# Designing a minibinder for an HPr family phosphocarrier protein

The target is an HPr family phosphocarrier protein from a Clostridiaceae bacterium.

Target sequence: MQRCQILLSSIERVKNFVRLVNQYPGQISIVSGPYVVDAKSIMGIFSLNLNEPVTVEMRDDVPAELMERLAPFSICQNNPDQQA

Starting binder, the first reference: PSPEEIFLILEKQLEKLADVMSKKQLREFKRMFRDLAENHIDKVIELMRENGVPLELDAEVSDKSTVNLLSALVEYYIEINQ

The two are predicted to dock like this:
């Protein structure tokens, strides 16, 4: 299982995220505190607090390519100059 | 503002997301909007103000305000229907 922390605080981010995850097979979830929603469900996404970072969980049947394409949504994870 | 006016404003915001939603998902959102506008209008107006969405149908609304309002409405709707 792979995890990535993202921020979905704008309509552009939400739309691009939904378009992206719907291109891939497998179980993709978003976790925010005690809540877990299907990342492919836009209504589920809106049930979360989108002003805070959320965690995308990708099961092993999700192509590893998706993790790299989530970089634009990530707070800090796709930037190599964050070497701390 | 009337429930009908509020519903139309909410529907206009939802259309910004139509290209990533199925027709079924759009209908579910609109049904929620109608219930909120008819039965919880004071709360909807409060949430619209808090999230920067004017009470005028033809006003321009930022994409960030649209997301924040929709999220607040979905959260409230879940709360009142549990």
């Amino acid at each position: 299982m792979q995890r990535c922390q993202i921020l979905l605080s704008s309509i552009e981010r939400v739309k691009n995220f939904v378009r992206l995850v719907n291109q891939y097979p497998g179980q993709i979830s978003i976790v925010s505190g005690p809540y877990v929603v299907d990342a492919k469900s836009i209504m589920g996404i809106f049930s979360l607090n989108l002003n805070e970072p959320v965690t995308v969980e990708m099961r092993d049947d999700v192509p590893a390519e998706l993790m790299e394409r989530l970089a634009p949504f990530s707070i800090c994870q796709n930037n190599p100059d964050q070497q701390a | 503002p009337s429930p009908e006016e509020i519903f139309l404003i909410l529907e206009k915001q939802l259309e910004k997301l139509a290209d990533v939603m199925s027709k079924k998902q759009l209908r579910e959102f609109k049904r929620m909007f109608r219930d909120l506008a008819e039965n919880h209008i004071d709360k909807v107006i409060e949430l619209m103000r808090e999230n920067g969405v004017p009470l005028e149908l033809d006003a321009e609304v930022s994409d960030k305000s649209t997301v924040n309002l929709l999220s607040a409405l979905v959260e409230y709707y879940i709360e009142i229907n549990q």

All structures and binding outcomes here are computer predictions, not measurements.

## Variant 1

The binder's loop residue Val20 rests against target Lys15 and Arg19, and its Val67, in helix 3, against target Ser10 and Ile11. What happens with glutamine in place of Val20 and asparagine in place of Val67?

Result: The pair is predicted to impair binding, and the reference stands. No reliable pose emerges. Polar amides may suit these nonpolar contacts poorly.

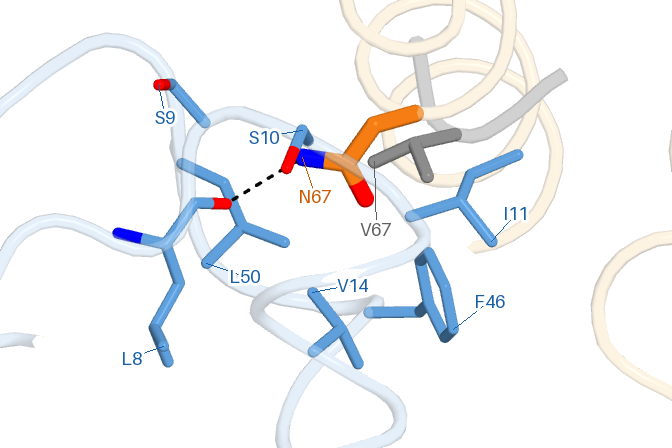
Asparagine in place of Val67 near target Ser10 and Ile11, with the old side chain gray, the new one orange and target residues blue. Dashes in these pictures mark polar contacts in a single prediction; the text goes by what most predictions agree on, which may be fewer bonds.

## Variant 2

Binder Met21 (loop) touches target Ile42, Phe29 (helix 2) touches target Met43, and Lys64 (helix 3) grazes target Ser9. What follows from isoleucine in place of Met21, tyrosine in place of Phe29 and leucine in place of Lys64?

Result: These changes are predicted to impair binding severely and are dropped. The binder's placement becomes uncertain. Branching or added polarity could disturb the fit around target Ile42 and Met43.

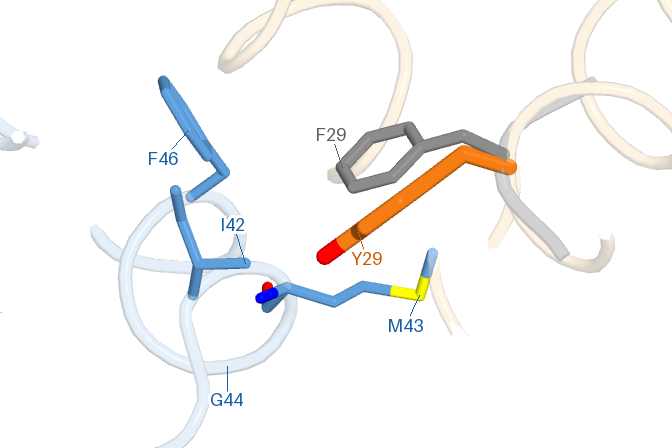
Tyrosine in place of Phe29, overlaid on the reference pose near target Ile42 and Met43.

## Variant 3

Binder Lys16 (helix 1) makes a backbone hydrogen bond with target Lys15, Phe29 meets target Met43, and Asp63 (helix 3) meets target Ile11. How does the binder fare with methionine in place of Lys16, valine in place of Phe29 and phenylalanine in place of Asp63?

Result: The combination is predicted to impair binding greatly and is discarded. No dependable complex is modelled. Valine may fall short of target Met43, or the new ring may crowd target Ile11.

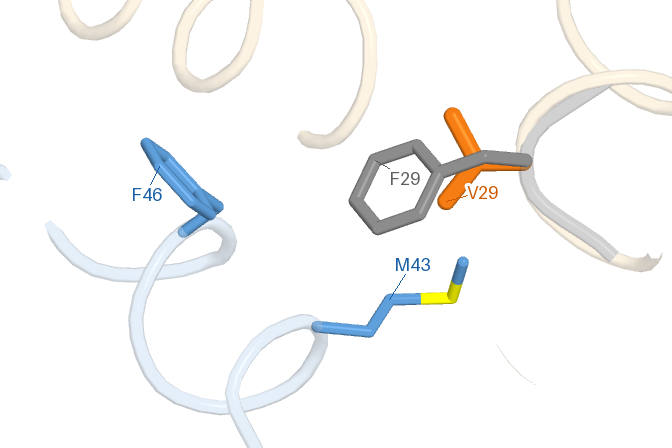
Valine in place of Phe29, superimposed on the reference pose near target Met43 and Phe46.

## Variant 4

Binder Leu17 (helix 1) nestles among target Ile11, Lys15, Ile42 and Phe46. The binder's loop meets target Lys15 and Arg19 through Asp19's salt bridges and Val20's packing. What about aspartate in place of Leu17, glutamate in place of Asp19 and methionine in place of Val20?

Result: The reference stays, as this set is predicted to impair binding sharply. The pose is unresolved. Burying a charge in a largely hydrophobic pocket is a plausible cause, though untested alone.

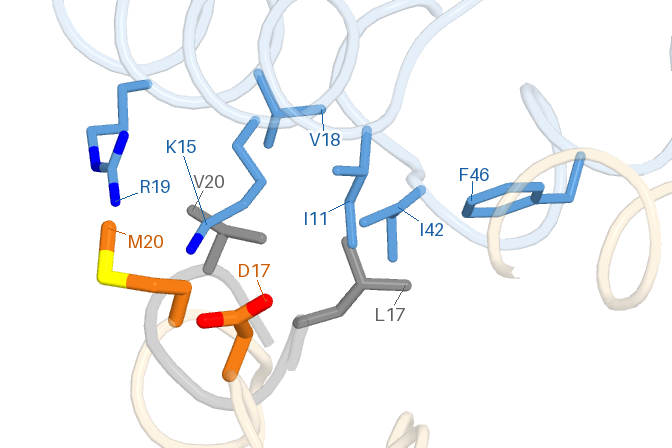
Aspartate in place of Leu17 and methionine in place of Val20, overlaid on the reference pose near target Ile11, Lys15, Ile42 and Phe46.

## Variant 5

Binder Asp19 pairs with target Lys15 and Arg19, while Asp63 lies against target Ile11. What is the effect of glutamate in place of Asp19 and leucine in place of Asp63?

Result: This variant is predicted to impair binding heavily and is set aside. It has no trustworthy pose. Glutamate keeps the charge but may misalign the salt bridges, and leucine may be too bulky.

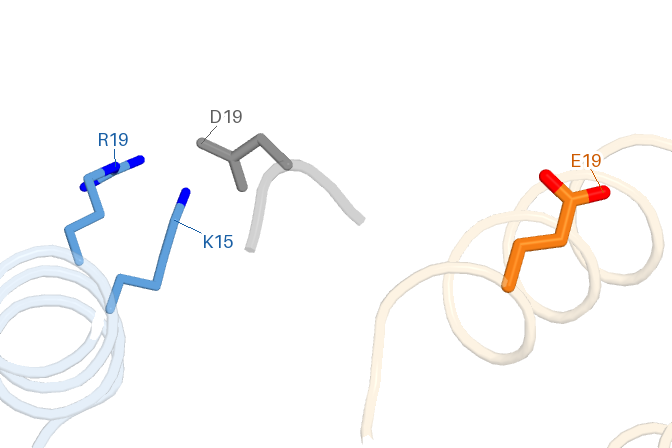
Glutamate in place of Asp19, laid over the reference pose beside target Lys15 and Arg19.

## Variant 6

Binder Val20 contacts target Lys15 and Arg19, and Ser71 (helix 3) hydrogen-bonds to the backbone of target Phe46 and Leu48. What comes of tyrosine in place of Val20 and lysine in place of Ser71?

Result: Together they are predicted to impair binding severely, so neither is kept. The docking is uncertain. Both add bulk, and lysine probably cannot reproduce serine's short-range bonds.

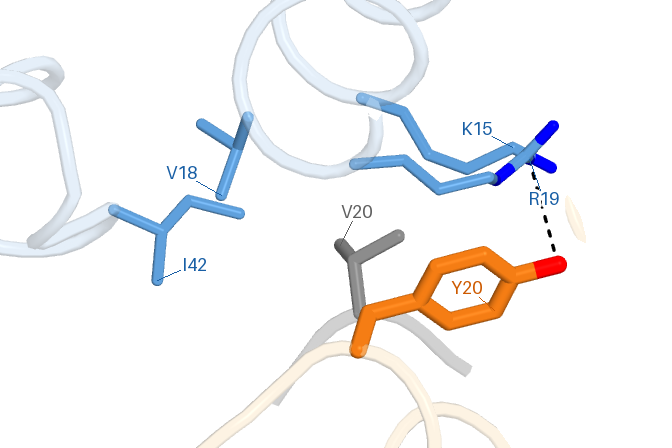
Tyrosine in place of Val20 near target Lys15, Val18, Arg19 and Ile42.

## Variant 7

Binder Phe29 leans on target Met43. What does tyrosine in place of Phe29 do by itself?

Result: The change is predicted to impair binding and is dropped. No clear pose is found. The only addition is a hydroxyl, which may lack room or a polar partner here.

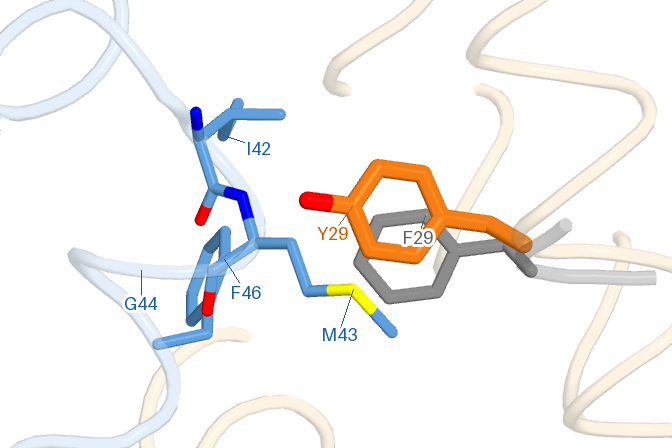
Tyrosine in place of Phe29 near target Ile42, Met43 and Phe46.

## Variant 8

In binder helix 3, Thr66 touches target Ile11, Val67 touches target Ser10 and Ile11, and Asn68 brushes target Asn51. What happens with alanine in place of both Thr66 and Val67, and serine in place of Asn68?

Result: The trio is predicted to improve binding and becomes the reference. The alanines retain the old contacts, and Ser68 hydrogen-bonds to target Asn51. Binder Asp63 gains hydrogen bonds to the backbone of target Ile11 and Glu12, and Ser71 reaches target Leu50. Smaller, helix-friendly side chains may allow a closer approach, but no single change can be credited.

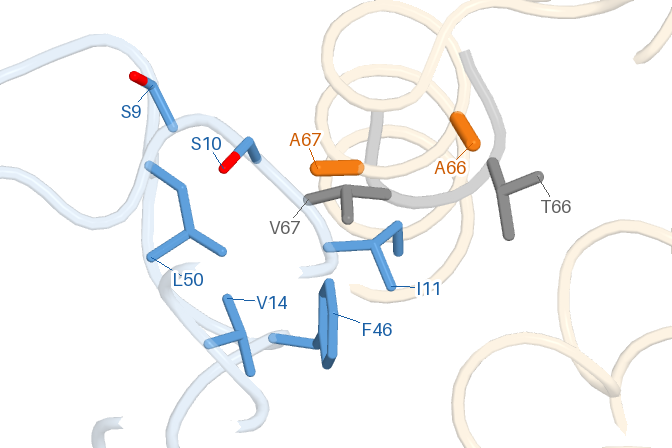
Alanine in place of Thr66 and Val67 near target Ser10 and Ile11.

## Variant 9

Further along binder helix 3, Val74 meets target Met43, Phe46 and Ser47, and Ile78 meets target Ser47. How do isoleucine in place of Val74 and alanine in place of Ile78 fare?

Result: The pair is predicted to impair binding greatly and is not kept. Ile74 retains target Phe46 and Ser47 but loses Met43, Ala78 makes no lasting contact, and binder Leu17 loses target Ile42. Hydrophobic packing seems to loosen across the interface.

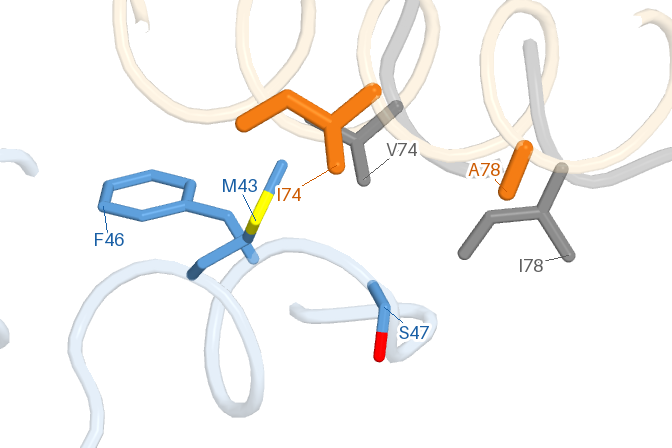
Isoleucine in place of Val74 and alanine in place of Ile78 near target Met43, Phe46 and Ser47.

## Variant 10

Binder Leu17 sits among target Ile11, Lys15, Ile42 and Phe46. What does tyrosine in place of Leu17 do?

Result: This one change is predicted to impair binding drastically, so leucine stays. The complex cannot be modelled reliably. The pocket probably prefers a compact, nonpolar side chain.

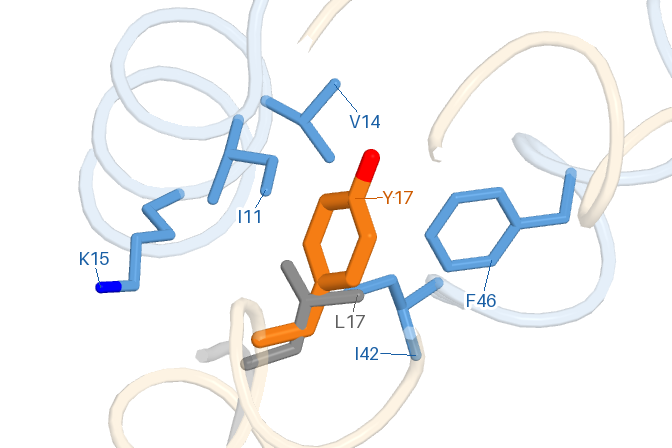
Tyrosine in place of Leu17 among target Ile11, Lys15, Ile42 and Phe46.

## Variant 11

Binder Leu17 occupies that same pocket, while Glu75 (helix 3) only skims target Phe46. What about histidine in place of Leu17 and tryptophan in place of Glu75?

Result: The variant is predicted to impair binding severely and is discarded. Its placement is unclear. Histidine again brings polarity into the pocket, though tryptophan's bulk may contribute.

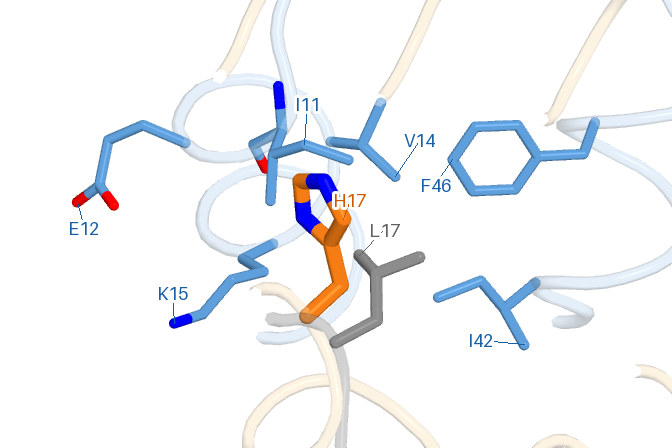
Histidine in place of Leu17, overlaid on the reference pose among target Ile11, Lys15, Ile42 and Phe46.

## Variant 12

Binder Asp63 touches target Ile11 and hydrogen-bonds to the backbone of target Ile11 and Glu12. Binder Lys64 grazes target Ser9 and Ser10. What follows from phenylalanine in place of Asp63 and threonine in place of Lys64?

Result: The reference holds, because the pair is predicted to impair binding sharply. No convincing pose appears. Phenylalanine's side chain cannot form such hydrogen bonds and may be too large.

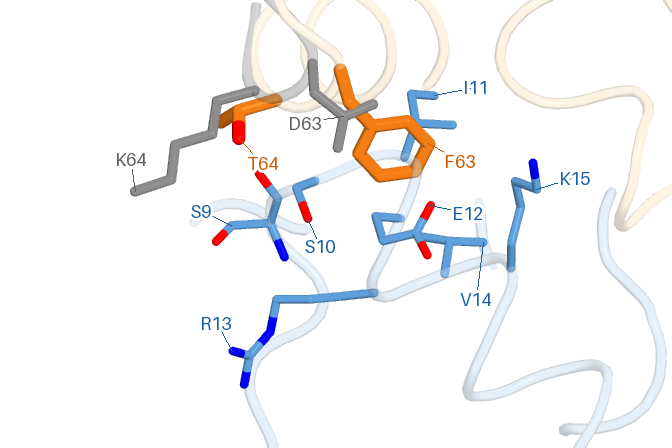
Phenylalanine in place of Asp63 and threonine in place of Lys64, superimposed on the reference pose near target Ser10, Ile11 and Glu12.

## Variant 13

Binder Asp19 forms salt bridges with target Lys15 and Arg19, Val74 contacts target Met43, Phe46 and Ser47, and Ile78 contacts target Ser47. What happens with lysine in place of Asp19, proline in place of Val74 and valine in place of Ile78?

Result: The set is predicted to impair binding heavily and is dropped. The pose remains undetermined. Lysine likely repels the target's positive pair, and proline could distort helix 3.

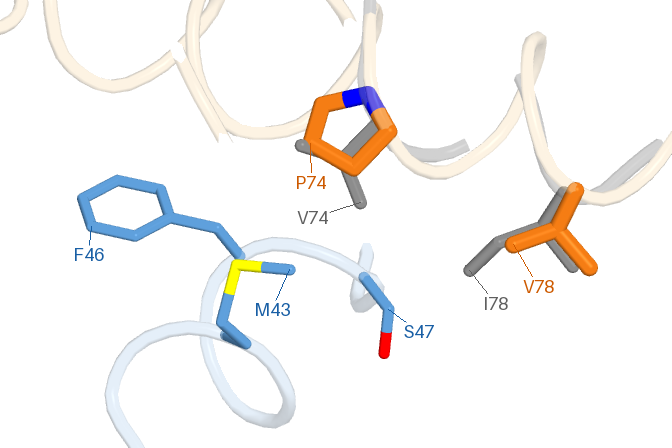
Proline in place of Val74 and valine in place of Ile78 near target Met43, Phe46 and Ser47.

## Variant 14

Binder Val20 rests on target Lys15 and Arg19, and Asp63 bonds to the backbone of target Ile11 and Glu12. What comes of serine in place of Val20 and leucine in place of Asp63?

Result: These changes are predicted to impair binding greatly, and neither carries forward. No reliable arrangement emerges. Serine offers less nonpolar surface and leucine removes a hydrogen-bonding group; either could matter.

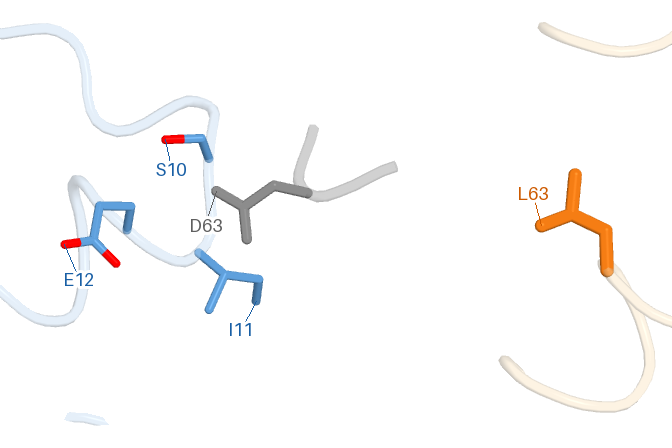
Leucine in place of Asp63, laid over the reference pose near target Ser10, Ile11 and Glu12.

## Variant 15

Binder Gln25, in helix 2, makes only glancing contact with target Ile42. What does glutamate in place of Gln25 do?

Result: The change is predicted to improve binding and gives a new reference. Glu25 lies against target Ser41 and Ile42, hydrogen-bonding to Ser41 and the backbone of Ile42 and Met43. Binder Val20 gains target Val18 and Ile42, and Phe29 gains target Ile42, although Ser71 loses target Leu50. The carboxylate probably caps the start of a target helix, where backbone NH groups lack partners.

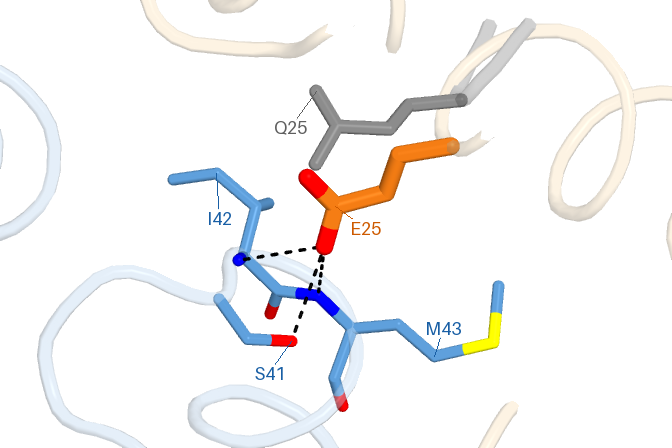
Glutamate in place of Gln25 beside target Ser41, Ile42 and Met43.

## Variant 16

Binder Asp63 bonds to the backbone of target Ile11 and Glu12, close to Glu12's negative charge. Binder Glu75 brushes target Ser47, Leu48 and Asn49. How do serine in place of Asp63 and glutamine in place of Glu75 fare?

Result: The pair is predicted to improve binding and is kept. Ser63 hydrogen-bonds to the backbone of target Ile11 and Glu12, presumably without the repulsion. Gln75 settles against target Ser47 and bonds to the backbone of target Leu48, probably because its amide can donate a hydrogen bond. Either change, or both, may account for the gain.

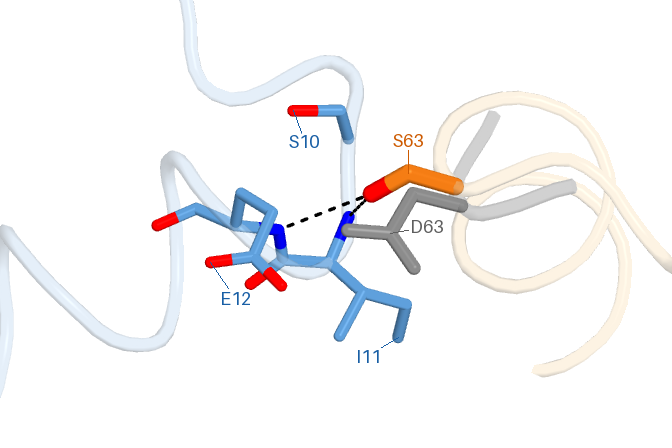
Serine in place of Asp63 beside target Ser10, Ile11 and Glu12.

## What the target wants

The best design is variant 16, which carries Glu25, Ser63, Ala66, Ala67, Ser68 and Gln75. Its interface is modelled with confidence, and it is predicted to bind far better than the starting binder.

Final sequence: PSPEEIFLILEKQLEKLADVMSKKELREFKRMFRDLAENHIDKVIELMRENGVPLELDAEVSSKSAASLLSALVQYYIEINQ

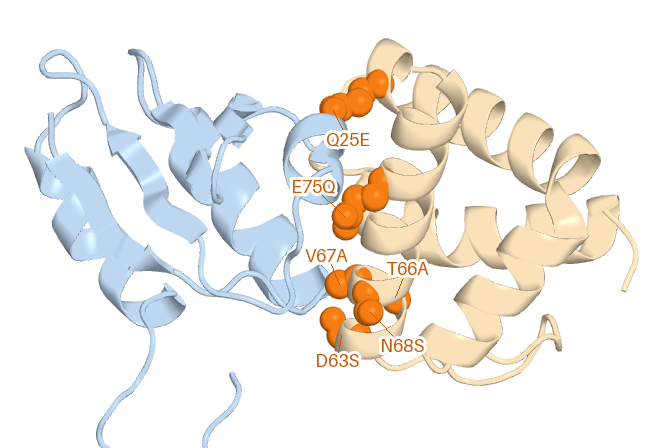
The final complex, with the target pale blue, the binder pale orange and side chains that differ from the start as orange spheres.

The predictions favor nonpolar cover for target Ile11, Ile42, Met43 and Phe46, supplied by binder Leu17, Val20, Met21, Phe29, Met32, Leu70 and Val74, with Ile78 beside target Ser47. Alanines at binder positions 66 and 67 appear to suit the approach to target Ile11.

Around this core they favor hydrogen bonds to the target's backbone, from binder Glu25 to Ile42 and Met43, Ser63 to Ile11 and Glu12, Ser71 to Phe46 and Leu48, and Gln75 to Leu48. Binder Asp19 supplies a negative partner for target Arg19.

They most clearly disfavor tyrosine at binder positions 17 and 29, each tested alone. Combined changes also caution against other polar residues at 17, bulky hydrophobic ones at 63, lysine at 19 or 71, and proline in helix 3.